The binder covers a surface of bacterial phenolic acid decarboxylase PadC made of beta strands and their connecting loops, with short helical stretches alongside. It is a 68-residue minibinder with three helices and a loop at its N-terminus.

Target sequence: MPHGLVGKRIKYRYANGWEYQVYYESEQKVSYEVISGPFAGRRAYQVTCSREVAPNIFMVGWYEETGTVVVQTVNLNAMEVTGFVAFPRWVFDNPALTHGNKDDDLPRLMHMRETMPDAPREIVFEVARIFSVETSIGGEHEKV

Starting binder: HPSRLSPEETRRNPARLVDNLLEIFREAGDEQAVRDAKRAFAEYERTGDAAEFYRKNQRIARASKARQ

Co-folded model of the target and the binder:
Amino acid sequence: MPHGLVGKRIKYRYANGWEYQVYYESEQKVSYEVISGPFAGRRAYQVTCSREVAPNIFMVGWYEETGTVVVQTVNLNAMEVTGFVAFPRWVFDNPALTHGNKDDDLPRLMHMRETMPDAPREIVFEVARIFSVETSIGGEHEKV
Amino acid sequence: HPSRLSPEETRRNPARLVDNLLEIFREAGDEQAVRDAKRAFAEYERTGDAAEFYRKNQRIARASKARQ
Repeated sequence: MPHGLVGKRIKYRYANGWEYQVYYESEQKVSYEVISGPFAGRRAYQVTCSREVAPNIFMVGWYEETGTVVVQTVNLNAMEVTGFVAFPRWVFDNPALTHGNKDDDLPRLMHMRETMPDAPREIVFEVARIFSVETSIGGEHEKV
Repeated sequence: HPSRLSPEETRRNPARLVDNLLEIFREAGDEQAVRDAKRAFAEYERTGDAAEFYRKNQRIARASKARQ
């Protein structure tokens, strides 16, 4: 039985205005779009590890094609995402280079991950407020 | 390397960040941060300097958090 985050599309915003929309497709897959901030316009999907660590509290982790490492705790009781993000130096300093769609840009992004300056990494550890939760079966785009 | 963003997305993305910041700062009752965010966006509209705009936003948000 998949955990209760599976099938949900959430929107959340950090105190610095950075905003994300994330769809938790399965226990091992997310897709997302960056809605606001220097990375806005970036779209990607990621292979994840995720589990329910307490009732309605989930830990999700992934390693991006850019080299960025993300671990987040999604707390549906408090409506918060706590995000730990380790950005490669080139990513944090050059967000525009990460824009695009993973399907179209993967060779370029993987090449930069392998060749651009990784260190020192920029660590962002912040709490975001969840302001929208939709379940795919009841969503605006089908009610399926 | 050129941006993958369309010209319209390039114009709209800074405005979305400002809208988010204004909502956050207004909810906090921080009128200084509201004025500062509006000023930073107006400067961005004149100069097109996105990196400077994002740097100013981070400073404004940090200052607002420190006042709370």

All structures and binding effects here are computed rather than measured, and may be mistaken. Each variant is made from the best design so far, the incumbent, and compared with it. Every swap is in the binder.

Q: Gln58, in helix 3, hydrogen-bonds to the target's Asn16. Is complex formation favoured or disfavoured by Gln58Phe?

A: Strongly disfavoured, the prediction says, and no reliable pose emerges. Losing the hydrogen bond may matter in this particular design, but without a pose the cause stays open.

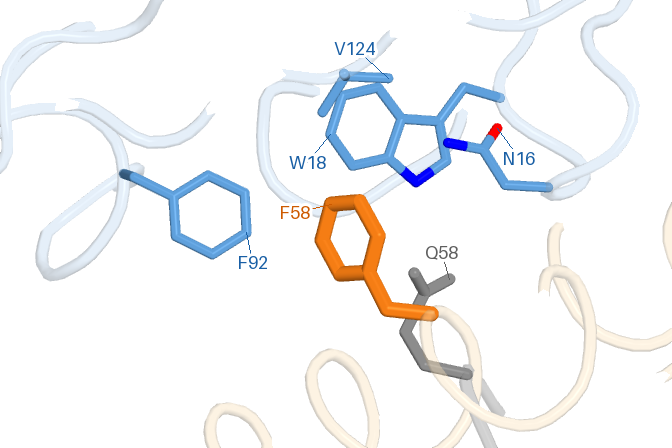
Gln58Phe near the target's Asn16, Trp18, Phe92 and Val124, with the old side chain gray, the new one orange and target residues blue. In every panel, a dashed line is a polar contact in that particular model; only those that persist from model to model count as bonds in the text.

Q: Asn57, in helix 3, makes no steady contact with the target. Is the Asn57Ser variant predicted to bind more strongly?

A: Yes, it appears to, and it becomes the incumbent. Serine makes no steady contact either, so the interface does not explain the gain.

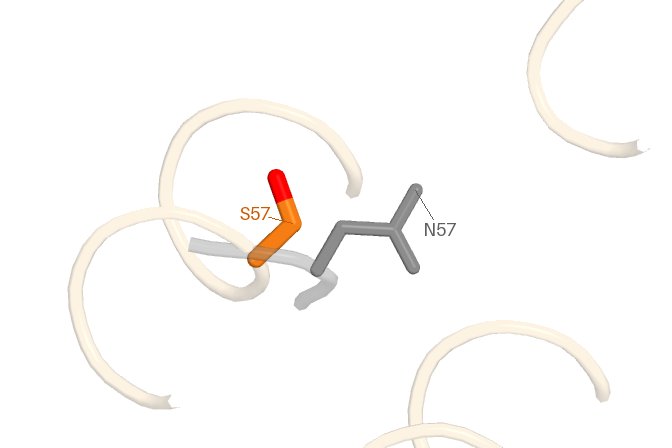
Asn57Ser, with no target residue close enough to draw.

Q: In helix 1, Thr10 has no regular partner, while Leu17 rests on the target's Gly17 and Gly37. Might you tell me whether Thr10Gly with Leu17Pro makes a weaker binder?

A: Yes, much weaker by prediction, with no dependable pose. Glycine and proline both tend to destabilise helices, and leucine's cover over the target's glycines is given up. Either swap could be responsible.

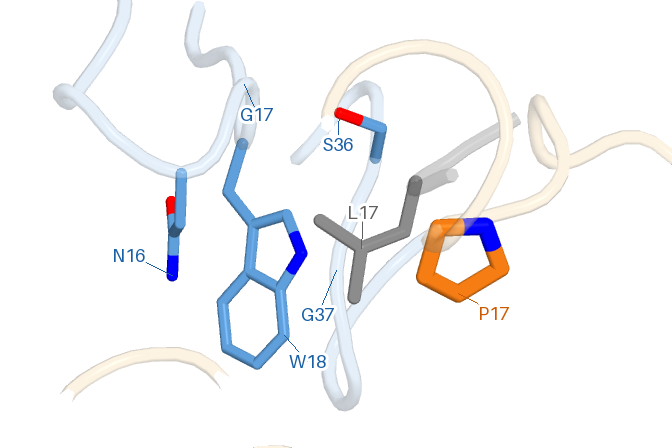
Leu17Pro beside the target's Gly17, Trp18, Ser36 and Gly37.

Q: Ser6, in the N-terminal loop, has no lasting target contact. Asn20, in helix 1, lies against the target's Arg13 and hydrogen-bonds to its Glu19, Ser36 and Gly17 backbone. Are Ser6Lys and Asn20Asp together affinity-enhancing, affinity-reducing or affinity-neutral?

A: Sharply affinity-reducing in the model, which cannot place the binder with confidence. Aspartate lacks asparagine's hydrogen-bond donor and would bring negative charge near the target's Glu19. That is a plausible cause, though the lysine may contribute.

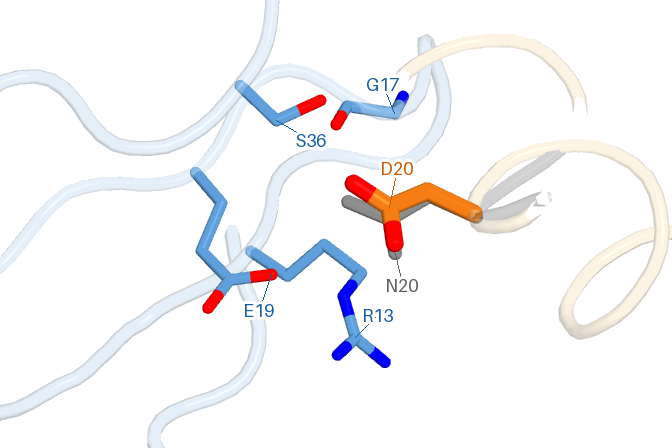
Asn20Asp, laid onto the earlier pose, with the target's Arg13, Gly17, Glu19 and Ser36.

Q: In this incumbent, Arg4 in the N-terminal loop has no steady partner. Leu21 in helix 1 sits on the target's Asn16 and Gly17, and Tyr54 in helix 3 on its Gly37 and Pro38. What do Arg4Leu, Leu21Lys and Tyr54Phe together do to target engagement?

A: Engagement is predicted to be far weaker, and no trustworthy pose is found. Lysine may put charge where nonpolar packing suits better, but the three swaps cannot be separated.

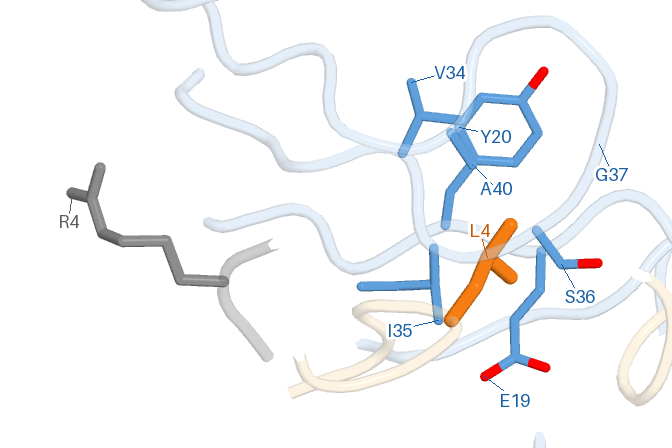
Arg4Leu, laid onto the earlier pose, with target residues including Glu19, Ile35, Ser36 and Ala40.

Q: Ala37, in helix 2, has no stable target contact, and Lys65, in helix 3, forms a salt bridge with the target's Glu126. Could Ala37Val with Lys65Gln boost affinity?

A: Yes, binding is predicted to improve, and both swaps are carried forward. Gln65 settles against the target's Ala15, while Val37 still has no steady partner. The salt bridge seems dispensable, perhaps because exposed charge pairs often contribute little. Neither swap can take sole credit.

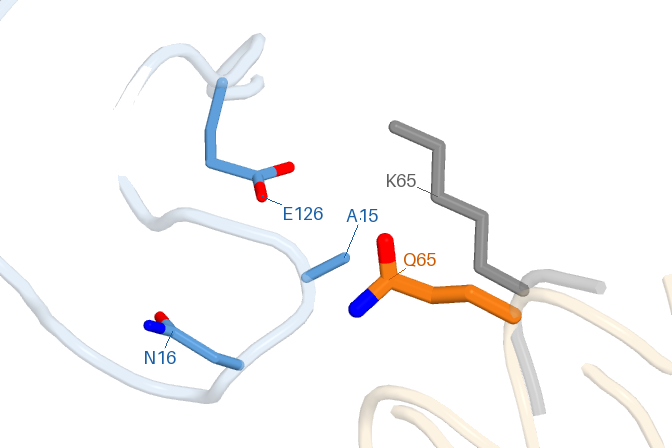
Lys65Gln beside the target's Ala15, Asn16 and Glu126.

Q: Glu23, in helix 1, forms a salt bridge with the target's Arg13. In helix 3, Ala61 touches the target's Asn16 and Gln65 its Ala15. Do Glu23Asp, Ala61Arg and Gln65Met together favour or disfavour the complex?

A: They heavily disfavour it in the calculation. Arg61 lies against the target's Ala15 and Asn16, bonding to the Ala15 backbone and pairing with Glu126, but Asp23 and Met65 hold no steady contact. The pose shifts: the binder's Arg11 and Arg16 reach the target's His99 and Glu19, respectively, while its Arg4 and Asn13 let go of the target's Asp105 and Ala40. The new contacts apparently fail to repay the lost ones.

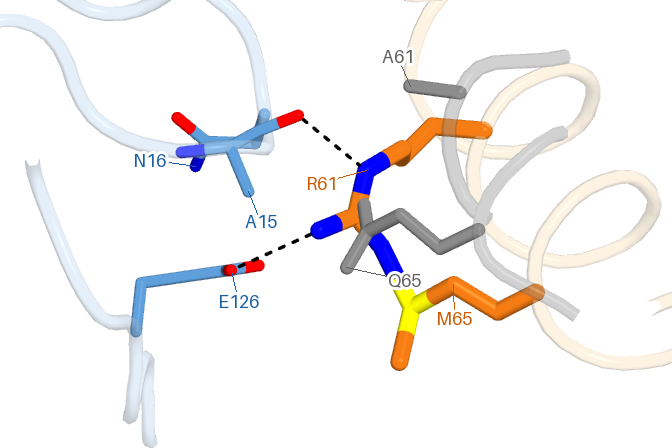
Ala61Arg and Gln65Met near the target's Ala15, Asn16 and Glu126.

Q: Arg4 now lies against the target's His99 and forms a salt bridge with its Asp105. Ile24, in helix 1, touches the target's Arg13 and Ala15. Is the variant with Arg4Leu and Ile24Val predicted to bind more strongly?

A: No, it appears to bind far more weakly, and its placement is uncertain. Leucine cannot form the salt bridge, and valine has less reach and suits helices less well. Either loss might matter.

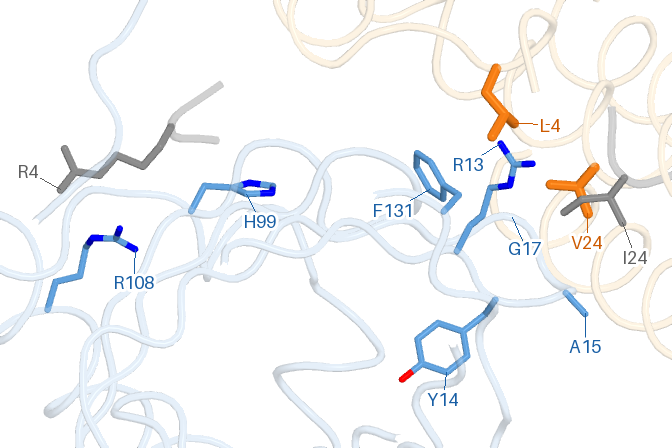
Arg4Leu and Ile24Val, laid onto the earlier pose, with target residues including Arg13, Ala15, His99 and Arg108.

Q: Pro2, in the N-terminal loop, keeps no steady hold on the target. I wonder whether Pro2Leu makes this a weaker binder?

A: Yes, a much weaker one, as modelled. Leu2 finds no partner either, yet the pose moves. The binder's Arg4 loses the target's Asp105, Asn13 loses its bond to the target's Ala40 backbone, and Leu17 leaves the target's Gly37. Proline's rigidity may help arrange the loop for binding.

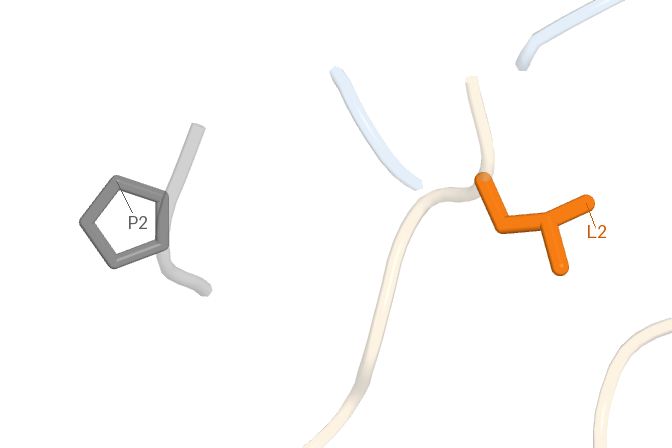
Pro2Leu, with the old binder laid onto the new pose and no target residue close enough to draw.

Q: Arg16, in helix 1, only grazes the target's Ile35 and Ser36. Asn20 bonds to the target's Gly17, Glu19 and Ser36, and Ala61 meets its Asn16. How would you categorise the effect of Arg16Leu, Asn20Asp and Ala61Gly on affinity?

A: Strongly affinity-reducing by prediction, with no settled pose. Aspartate at position 20 again accompanies a large loss, though glycine could also loosen helix 3, and the leucine's part is unknown.

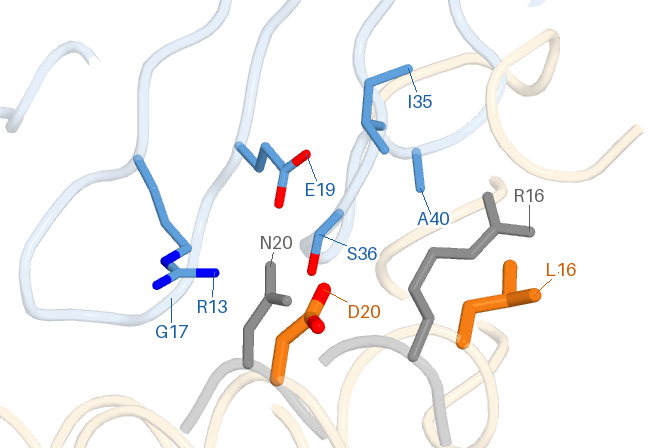
Asn20Asp and Arg16Leu, laid onto the earlier pose, with the target's Arg13, Glu19, Ile35 and Ser36.

Q: His1, at the binder's tip, has no persistent target contact. What does His1Gly mean for engagement?

A: Probably no change, according to the model, so the incumbent stays. Glycine also lacks a partner, suggesting that this side chain matters little here.

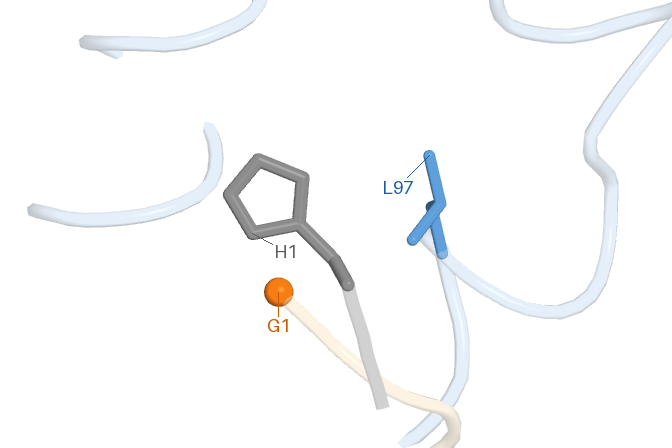
His1Gly near the target's Leu97.

Q: Val18, in helix 1, makes no regular contact with the target. Could Val18Leu boost affinity?

A: Yes, a gain is predicted, and this variant becomes the incumbent. Leu18 gains no steady target contact. Leucine favours helices more than valine does, so it may steady the helix that carries the binder's Leu17, Asn20 and Leu21.

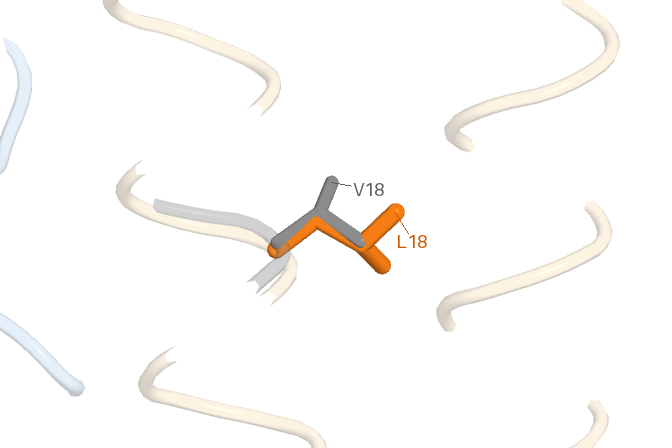
Val18Leu, with no target residue near enough to show.

Q: Leu17 covers the target's Gly17 and Gly37, and Asn20 hydrogen-bonds to its Arg13, Glu19, Ser36 and Gly17 backbone. Is complex formation favoured or disfavoured by Leu17Gly with Asn20Ser?

A: Greatly disfavoured in the model, which yields no credible pose. Glycine offers no side chain for packing, and serine is probably too short to span asparagine's partners. Their shares of the loss are unknown.

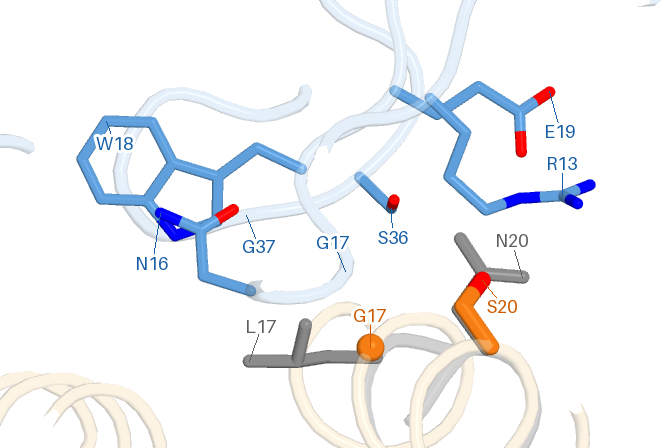
Asn20Ser and Leu17Gly with the target's Arg13, Gly17, Glu19, Ser36 and Gly37.

Q: Leu17 and Asn20 have those same partners, while Arg4 rests on the target's His99 and Gly100 and pairs with its Asp105. Is a variant with Arg4Leu, Leu17Ala and Asn20Ser predicted to bind more strongly?

A: No, it appears far weaker, again without a reliable pose. Alanine suits a helix, so helix-breaking at position 17 is unlikely to be the explanation here. Lost packing, hydrogen bonds and charge pairing could all contribute.

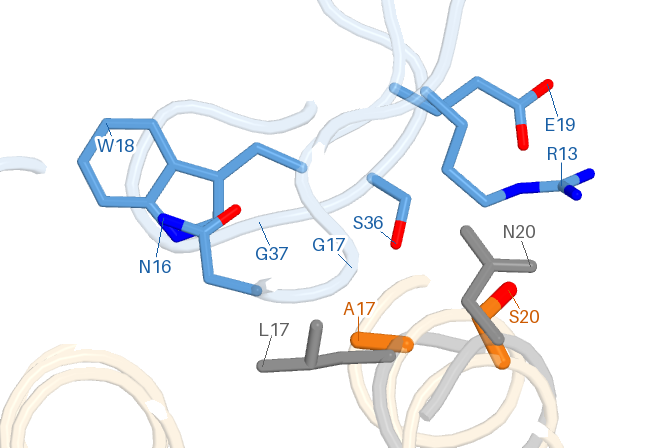
Asn20Ser and Leu17Ala with the target's Arg13, Gly17, Glu19, Ser36 and Gly37.

Q: The binder's Pro14 and Ala15, in helix 1, have no steady target partners, and Gln58 hydrogen-bonds to the target's Asn16. Might you tell me whether Pro14Val, Ala15Arg and Gln58Phe together weaken binding?

A: Not weaker; far stronger, in fact, by prediction, and all three enter the incumbent. Phe58 nestles against the target's Trp18, Phe92 and Val124, a nonpolar patch well suited to an aromatic ring. Val14 and Arg15 make no steady contact. The binder's Ser3, Arg4 and Arg62 gain polar links to the target's His99, Asp104 backbone and Glu122, respectively, while its Glu23 and Ile24 leave the target's Arg13.

Gln58Phe alone fared very badly in the starting design, so its value seems to depend on the accompanying swaps, those adopted earlier, or both.

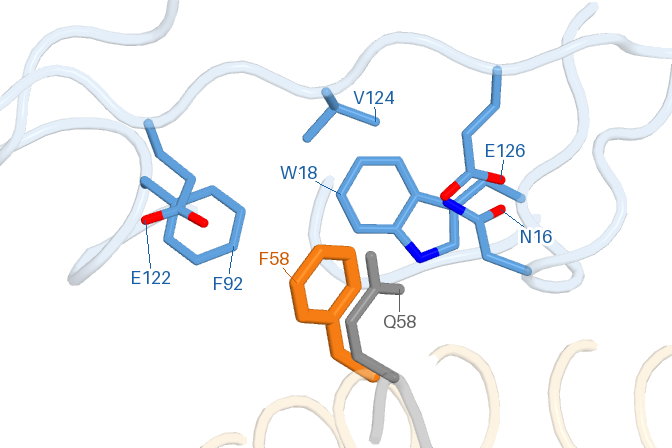
Gln58Phe among the target's Asn16, Trp18, Phe92, Glu122 and Val124.

Q: Asn20 still bonds to the target's Arg13, Glu19, Ser36 and Gly17 backbone. Is Asn20Leu affinity-enhancing, affinity-reducing or affinity-neutral?

A: Severely affinity-reducing, as computed, with no convincing pose. This swap isolates the position. Leucine is roughly asparagine's size but has no polar side-chain group, so the hydrogen bonds are probably what matters.

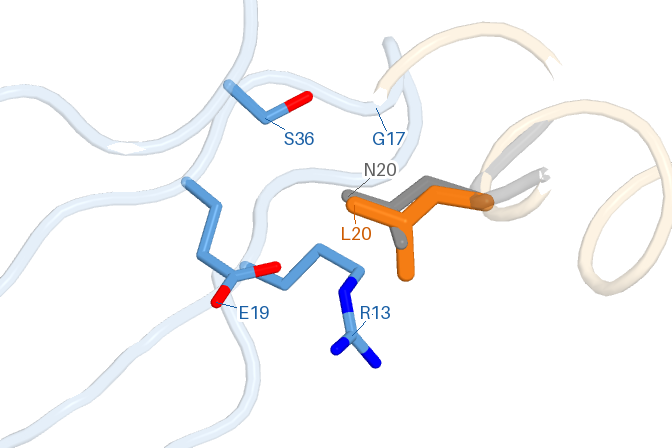
Asn20Leu, laid onto the earlier pose, with the target's Arg13, Gly17, Glu19 and Ser36.

Q: With Asn20 in that same network, what is the consequence of Asn20Gly for engagement?

A: Far weaker engagement is predicted, and the binder cannot be placed reliably. Glycine cannot crowd the site, so excess bulk is no explanation. A need for an amide that both donates and accepts hydrogen bonds would fit the results with aspartate, serine, leucine and glycine alike.

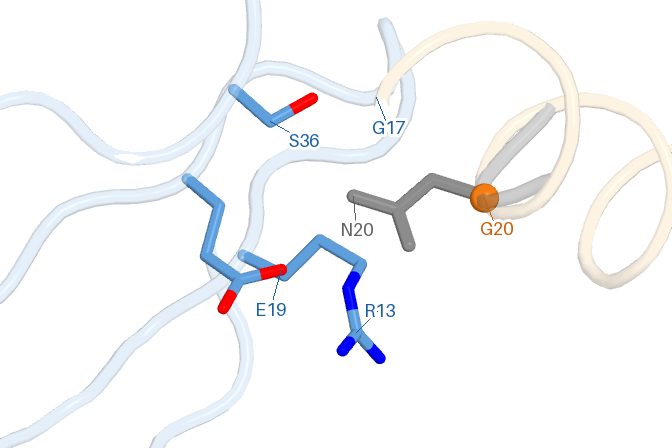
Asn20Gly, laid onto the earlier pose, with the target's Arg13, Gly17, Glu19 and Ser36.

Q: Leu21 lies on the target's Asn16 and Gly17, and Phe58 on its Trp18, Phe92 and Val124. Could Leu21Arg with Phe58Tyr boost affinity?

A: No, predicted binding falls steeply. Arg21 touches the target's Asn16 and bonds to its backbone, but loses Gly17. Tyr58 keeps the ring's packing and adds a hydrogen bond to the target's Glu122. Stripping water from the new polar groups may cost more than their bonds return, though neither swap is isolated.

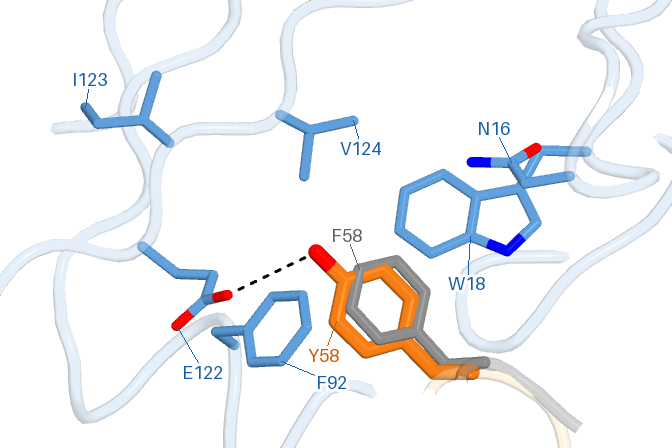
Phe58Tyr with the target's Trp18, Phe92, Glu122 and Val124.

The best design overall carries Pro14Val, Ala15Arg, Val18Leu, Ala37Val, Asn57Ser, Gln58Phe and Lys65Gln. It is predicted to bind far better than the start, with a confidently modelled interface.

Final binder: HPSRLSPEETRRNVRRLLDNLLEIFREAGDEQAVRDVKRAFAEYERTGDAAEFYRKSFRIARASQARQ

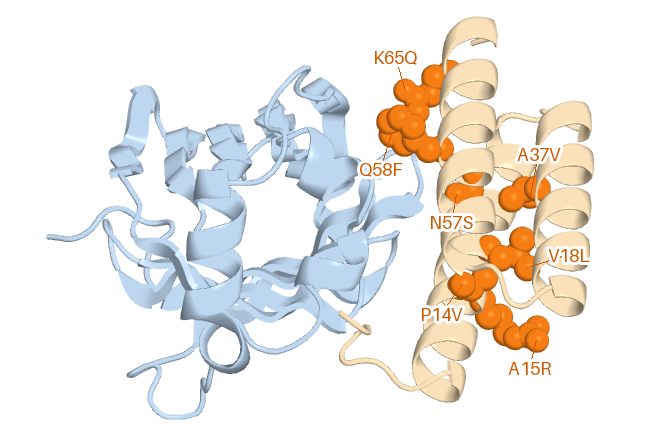
The whole final complex, with the target pale blue, the binder pale orange and side chains that differ from the start as orange spheres.

Q: What does this target want from a binder?

A: Most clearly, the predictions favour asparagine at binder position 20, bonding to the target's Arg13, Gly17, Glu19 and Ser36. Around it they favour nonpolar cover for the target's loops: Leu17 over the exposed glycines, Leu21 on Asn16 and Gly17, Ile24 on Ala15, and Tyr54 on Gly37 and Pro38, although these positions were only changed in combinations.

In the final background, they favour phenylalanine at 58 against the target's Trp18, Phe92 and Val124, with a small Ala61 nearby and Arg62 pairing with the target's Glu122. At the N-terminus, they favour keeping Pro2, along with an Arg4 that can reach the target's Asp105. Residues without direct contacts also count, as Ser57 and Leu18 suggest.

The predictions argue against replacing Asn20, putting glycine or proline into the contact helices, placing charge at position 21, and adding polar contacts at the expense of existing packing or the established pose.